# Mutating a minibinder against a DinB-like protein

The binder covers a largely helical face of a DinB-like domain-containing protein from Bacteroidota. This surface includes a cluster of histidines, an exposed aspartate and phenylalanine, a short stretch of strand, and a loop bearing a lysine and a tryptophan.

Target sequence: MTKKSTDRLQFLCDTIPDLLTAIDEQTFSSKSNPEKWSKKEIIGHLIDSAANNHHILVRGQFEQEPKITYDQNNWNKSNFYQQIDSKQIISFWTTYNKQLLELVKRIPNHKLENKVQTENLVRIQFLIDDYVAHIEHHLQQVITY

Starting binder, 77 residues: SALERSLLSRMTPRAARQFRPLVRRYREEDEPAGDGSLSPEAREAELDALIQRLYDRFAAYLASSGESPSEEEEEEQ

Modelled complex:
Amino acid sequence: MTKKSTDRLQFLCDTIPDLLTAIDEQTFSSKSNPEKWSKKEIIGHLIDSAANNHHILVRGQFEQEPKITYDQNNWNKSNFYQQIDSKQIISFWTTYNKQLLELVKRIPNHKLENKVQTENLVRIQFLIDDYVAHIEHHLQQVITY
Amino acid sequence: SALERSLLSRMTPRAARQFRPLVRRYREEDEPAGDGSLSPEAREAELDALIQRLYDRFAAYLASSGESPSEEEEEEQ
Repeated sequence: MTKKSTDRLQFLCDTIPDLLTAIDEQTFSSKSNPEKWSKKEIIGHLIDSAANNHHILVRGQFEQEPKITYDQNNWNKSNFYQQIDSKQIISFWTTYNKQLLELVKRIPNHKLENKVQTENLVRIQFLIDDYVAHIEHHLQQVITY
Repeated sequence: SALERSLLSRMTPRAARQFRPLVRRYREEDEPAGDGSLSPEAREAELDALIQRLYDRFAAYLASSGESPSEEEEEEQ
């Protein structure tokens, strides 16, 4: 049920880091409009999404319909991504998603039916599919692939 | 958007209550993430494509649980 999303996440982990590293630093970190995220801050948002989904994937297996949401804008602001080395941000995004991929591969199928209260109350299987779709939605704002 | 309103207007109340927060999250994230250089038309088109893909995933999810996303599908019964 989640195999397509799992295979896609593996593909993204294998190919995206080199594309991100190839972006010149001025373009990657450019913040000409202070109300807009730089490309670098968009990758930071994907790190924050990984952290939130880490909770979803782990807590959803043993808690009863846990409430798991976060304040995306304040998380982005409070993580100071503009002030952190770009290679570290790219490396962390990559490594964290590889860790989540190992977790998704190992969740027993019956637990994928467990529900988590995010924006709505849905099964973990949908949240995995939506996690990967959300990554790709934002990656297309940063690179072409 | 017109597409979002159209899709919502055709959904059952239950499906709409679940779908609307999903769209809201993407809209809220796209406010700071959006490309400020896009024309209003290009931005609307990108948003519509996003909403359609999200609808397709959500409708498939509901179908896997035996639920209908739209009143048209319910009315066939």

The binder meets this face with its second and third helices. Each step mutates the template, the best design so far, and is compared with it. All structures and outcomes here come from computation, and none is measured.

## Step 1: E29→L and E31→Q

If we introduce E29→L and E31→Q, should we expect the binder to improve?

Result: No, expect a large decline. The variant cannot be placed reliably on the target. In the template, E29 in helix 2 hydrogen-bonds to target H45, Q72, H134 and H138, while E31 holds target K36 through its backbone. Leucine cannot make E29's bonds, a plausible cause, though the mutations are not separated.

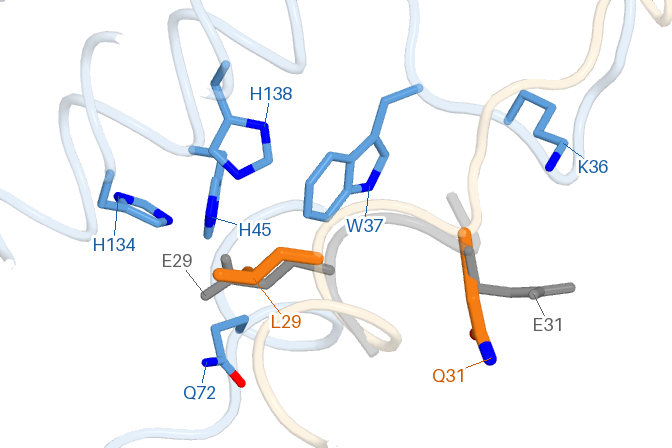
E29→L and E31→Q laid onto the earlier pose near target K36, H45, Q72, H134 and H138, with old side chains gray, new ones orange and target residues blue. Here and below, any dashes link polar atoms that lie close in one sampled model; only those that persist from model to model count as bonds in the text.

## Step 2: L54→K

Is L54→K worth keeping for binding purposes?

Result: No, predicted binding falls sharply. L54 in helix 3 only grazes target D130. Lysine forms a salt bridge there, but binder R25 loses its own, and Q18 and L22 lose contacts too. The new charge seems to compete for an aspartate that already has partners.

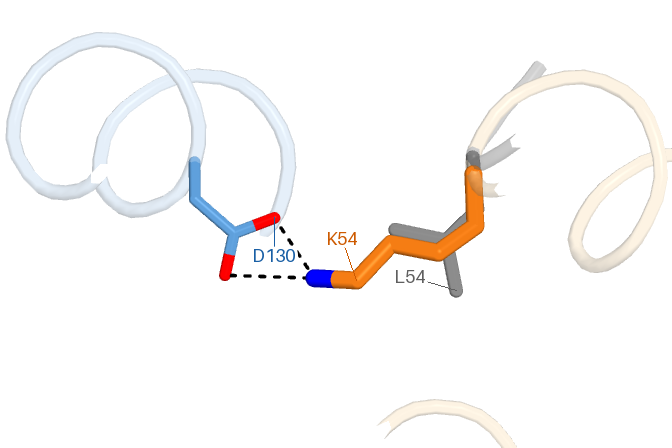
L54→K beside target D130.

## Step 3: L50→N

Should we expect L50→N to boost binding?

Result: No, expect a decline. L50 in helix 3 rests against target H137. Asparagine keeps that contact and adds a hydrogen bond, but binder D30 loses its bond to H137, and Y26 loses contacts with target D130 and H134. A nonpolar neighbor may leave this network less disturbed.

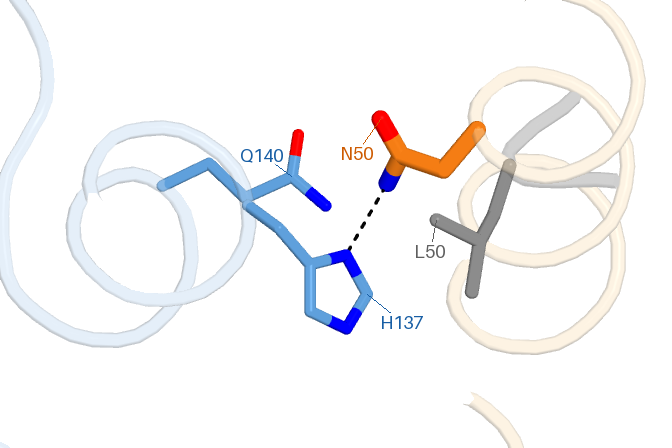
L50→N with target H137 and Q140.

## Step 4: E29→Y and P32→L

If the binder carries E29→Y and P32→L, does its binding get stronger?

Result: Yes, it is predicted to strengthen. Tyrosine gives up E29's hydrogen bonds but lies against the same target histidines and Q72. L32, near the end of helix 2, keeps proline's backbone bond and contact with target W37 and also reaches N73. This comparison cannot divide the credit, and both mutations enter the template.

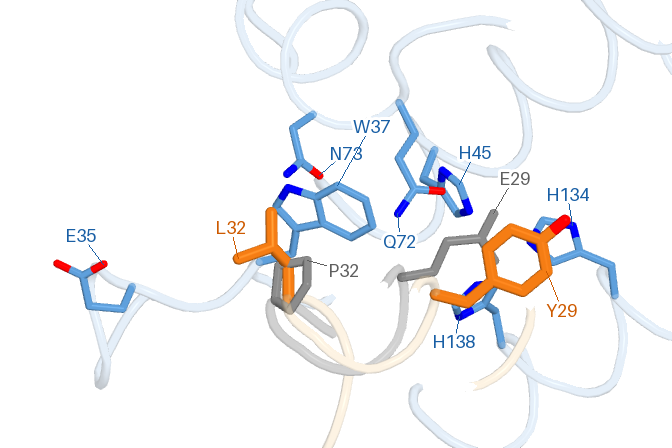
E29→Y and P32→L with target W37, H45, Q72, N73, H134 and H138.

## Step 5: G36→D

If we introduce G36→D, should we expect an improvement?

Result: No, expect a decline. Binder G36, in a loop, has no lasting target contact. Aspartate hydrogen-bonds to target N33 and touches target K36, while binder Y26 stops resting against D130. The contacts do not clearly explain the decline; perhaps the loop needs glycine's flexibility.

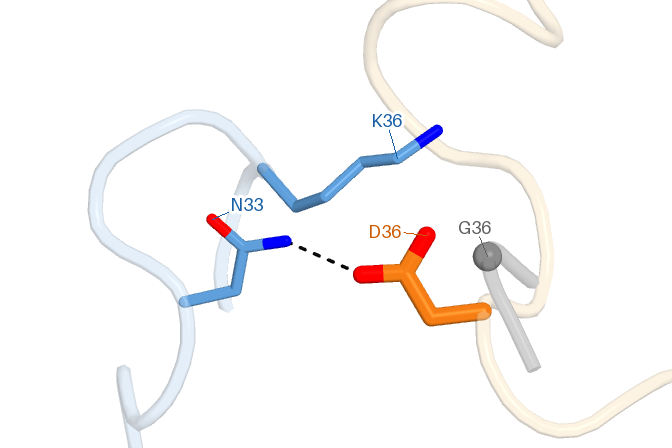
G36→D near target N33 and K36.

## Step 6: Y29→E

Is Y29→E worth adopting?

Result: Yes, predicted binding improves, and this becomes the template. Glutamate restores the hydrogen bonds to target H45, Q72, H134 and H138, suggesting that this polar cluster prefers a carboxylate to a ring. The design now differs from the start only by P32→L, so leucine earns the credit for step 4.

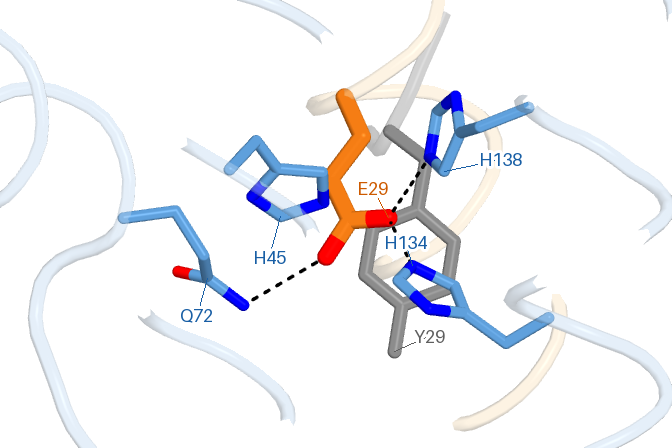
Y29→E among target H45, Q72, H134 and H138.

## Step 7: R24→G and S64→A

Should we expect R24→G and S64→A to boost binding?

Result: No, expect no real change. Position 24 in helix 2 stays clear of the target either way. Alanine removes the hydrogen bond from S64 in helix 3 to target R123, which apparently contributes little. The template stays.

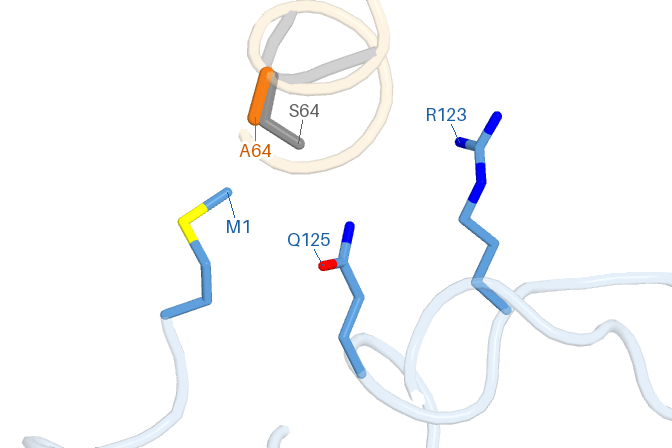
S64→A near target M1, R123 and Q125.

## Step 8: Y61→E

If the binder carries Y61→E, does it bind more strongly?

Result: No, it is predicted to weaken. Y61 in helix 3 lies across target V122, R123 and F126 and bonds to R123's backbone. Glutamate keeps these contacts and adds a salt bridge to R123, but binder Q18 loses contacts with target N120 and L121. An aromatic ring probably covers this partly hydrophobic patch better than a charge does.

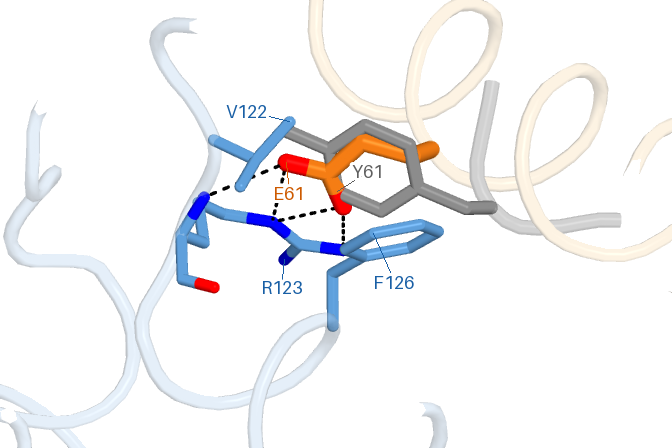
Y61→E against target V122, R123 and F126.

## Step 9: P21→I and Y26→S

If we introduce P21→I and Y26→S, should we expect a better binder?

Result: No, expect a decline. Both sit in helix 2. Isoleucine extends P21's contact with target E119 to N120. Serine loses Y26's hydrogen bond to target D130 and its contact with H134 and H137, and binder R25's bridge to D130 also goes. The missing ring is the likelier cause, though it is not isolated.

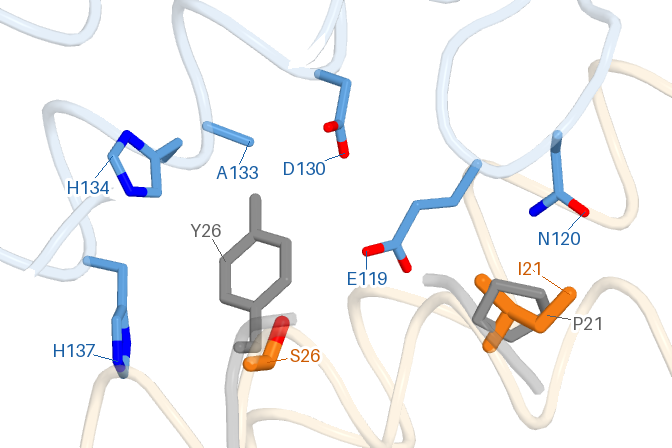
P21→I and Y26→S with target E119, N120, D130, H134 and H137.

## Step 10: E28→Q and Y61→E

Are E28→Q and Y61→E worth keeping together?

Result: No, predicted binding declines. Position 28 in helix 2 makes no sustained target contact before or after. E61 again bridges to target R123, and binder Q18 again loses its bond to L121. Y61→E alone already causes a decline, and E28→Q does not rescue it.

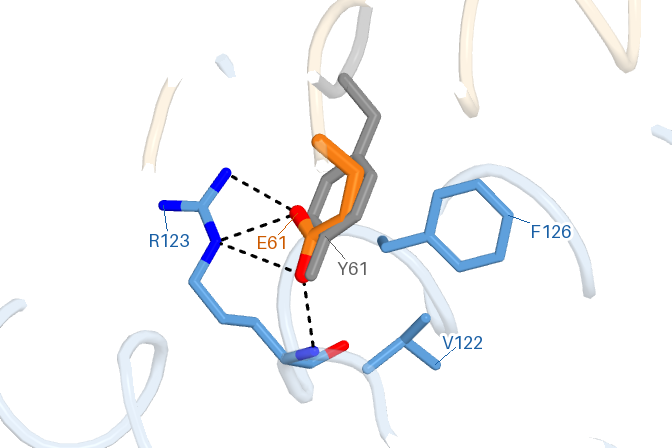
Y61→E beside target V122, R123 and F126.

## Step 11: R25→L and E29→V

Should we expect a boost from R25→L and E29→V?

Result: No, expect a large decline. No dependable bound arrangement emerges. In the template, R25 in helix 2 forms salt bridges with target E119 and D130, and E29 bonds to the histidine cluster. Neither nonpolar replacement can do this, so either loss, or both, may be responsible.

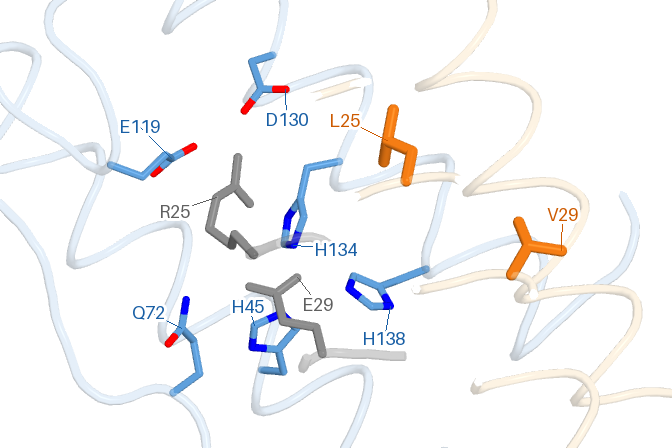
R25→L and E29→V laid onto the earlier pose near target H45, Q72, E119, D130, H134 and H138.

## Step 12: L22→Y

If the binder carries L22→Y, does its grip tighten?

Result: No, predicted binding stays about the same. L22 in helix 2 only brushes the target. Tyrosine settles against target F126 and hydrogen-bonds to D130, while binder R57 shifts its contact from A133 to F126. Gains and losses may cancel, and the template keeps leucine.

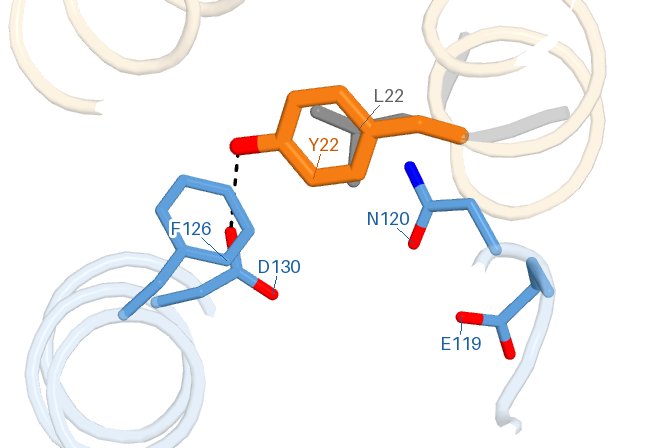
L22→Y with target E119, N120, F126 and D130.

## Step 13: R14→K

If we introduce R14→K, should we expect the binder to improve?

Result: No, expect no meaningful change. R14 in helix 2 sits near the similarly charged target K115, whereas lysine makes no persistent contact. Any repulsion there seems minor, and R14 stays.

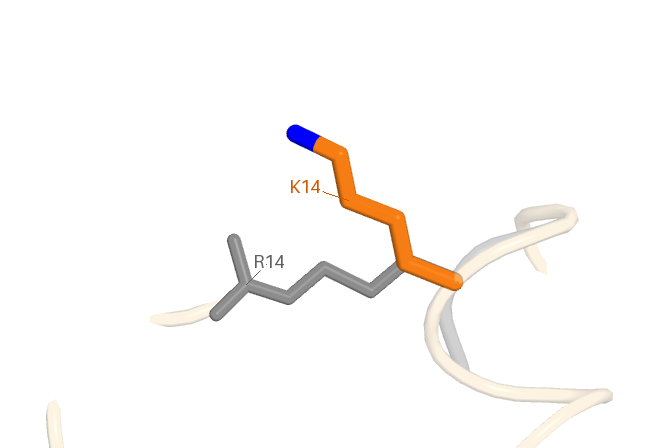
R14→K, with no target residue close enough to be drawn.

## Step 14: E31→R and A33→K

Are E31→R and A33→K worth adopting?

Result: No, predicted binding declines. R31 keeps the backbone bond to target K36. A33, at the end of helix 2, nestles against target W37 and I42; lysine leaves W37 and reaches H138 and Q141, while binder D30 loses its bond to Q141. Crowding at 33 could explain this, as could the added positive charge near target K36.

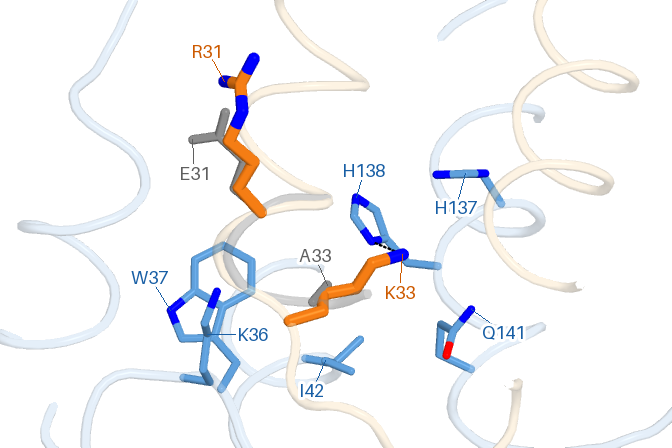
E31→R and A33→K with target K36, W37, I42, H138 and Q141.

## Step 15: R57→I

Should we expect R57→I to boost binding?

Result: No, expect a decline. R57 in helix 3 forms a salt bridge with target D130 and touches A133. Isoleucine trades these for contact with F126, which apparently cannot replace the charge pairing.

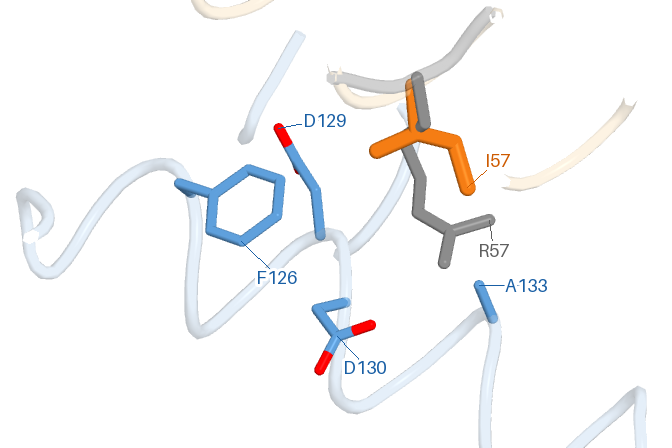
R57→I near target F126, D130 and A133.

## Step 16: S64→M

If the binder carries S64→M, does its binding get stronger?

Result: No, it is predicted to stay about the same. Methionine exchanges serine's hydrogen bond to target R123 for contact with target M1. As in step 7, this position appears tolerant, and serine stays.

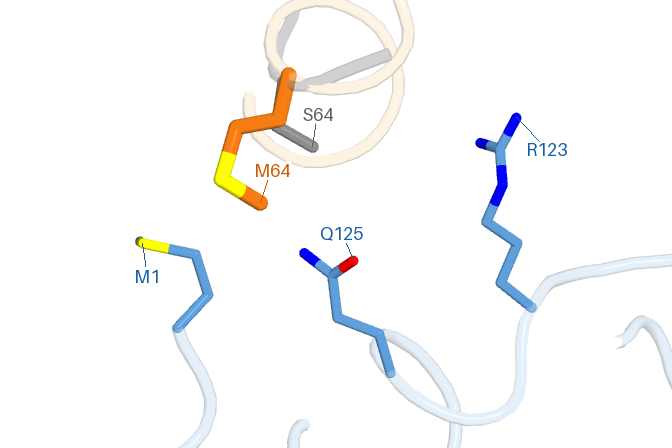
S64→M near target M1, R123 and Q125.

## Step 17: E29→W and D30→E

If we introduce E29→W and D30→E, should we expect an improvement?

Result: No, expect a large decline. The variant's position on the target becomes uncertain. In the template, E29 bonds to the histidine cluster and its neighbor D30 to target H137 and Q141. Tyrosine is accommodated at 29, but tryptophan may be too bulky, or the longer acid at 30 may be misplaced.

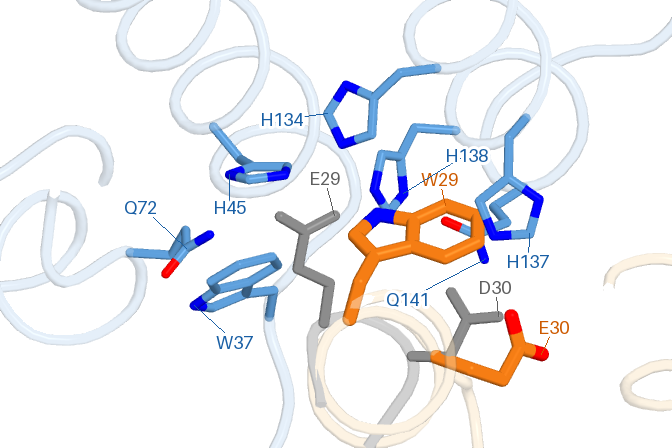
E29→W and D30→E laid onto the earlier pose near target H45, Q72, H134, H137, H138 and Q141.

## Step 18: L32→F

Is L32→F worth keeping?

Result: Not especially; predicted binding barely changes. Like leucine, phenylalanine bonds backbone to backbone with target W37 and lies against W37 and N73. Either hydrophobic side chain seems to serve, and leucine stays.

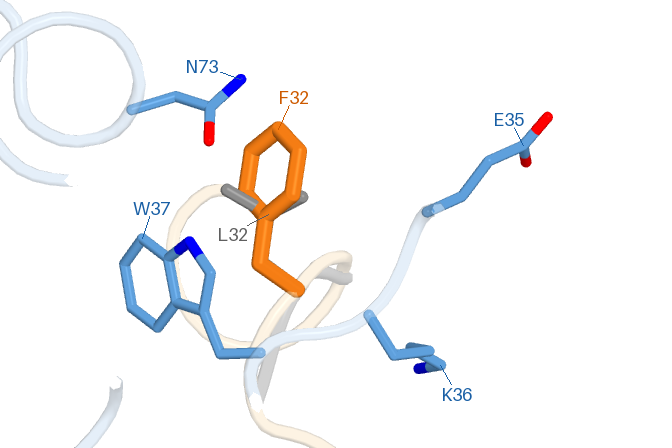
L32→F beside target W37 and N73.

## Step 19: E31→F and A33→L

Should we expect E31→F and A33→L to boost binding?

Result: No, expect a decline. F31 retains the backbone bond to target K36. L33 keeps alanine's contacts and extends to target H138 and Q141, but binder Y26 loses its bond to D130 and E29 sits less snugly against H45. A larger residue at 33 may displace its neighbors, although losing E31's charge could also matter.

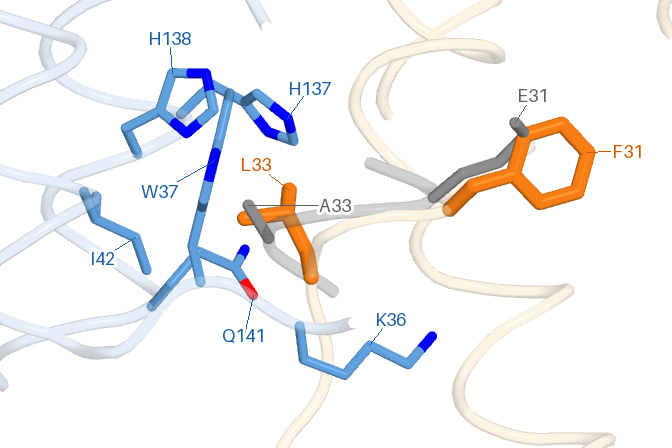
E31→F and A33→L with target K36, W37, I42, H138 and Q141.

## The final design and what the target wants

The best design is the template from step 6, which differs from the start only by P32→L. Its modelled interface is confident, and it is predicted to bind far better than the starting binder.

Final sequence: SALERSLLSRMTPRAARQFRPLVRRYREEDELAGDGSLSPEAREAELDALIQRLYDRFAAYLASSGESPSEEEEEEQ

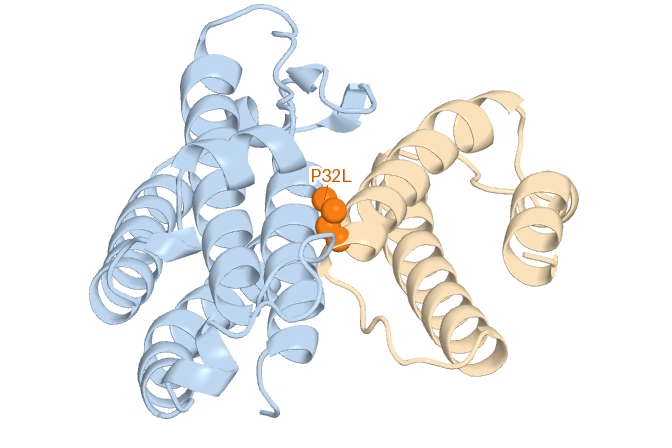
The whole final complex, with the target pale blue, the binder pale orange and the side chain that differs from the start as orange spheres.

The predictions favor glutamate at binder position 29, facing target H45, Q72, H134 and H138, and leucine or phenylalanine at 32, against target W37 and N73. They favor arginine at 57 for target D130, tyrosine at 61 over target V122, R123 and F126, and leucine at 50 beside target H137. Binder R25, Y26, D30, E31 and a small A33 also look worth retaining, though that evidence comes from paired mutations. Positions 14, 22, 24 and 64 tolerate the changes tried.

The predictions argue against lysine at 54, asparagine at 50, and an acid at 36 or 61. Each adds a polar bond yet lowers predicted binding, so judge a new contact together with what its neighbors lose.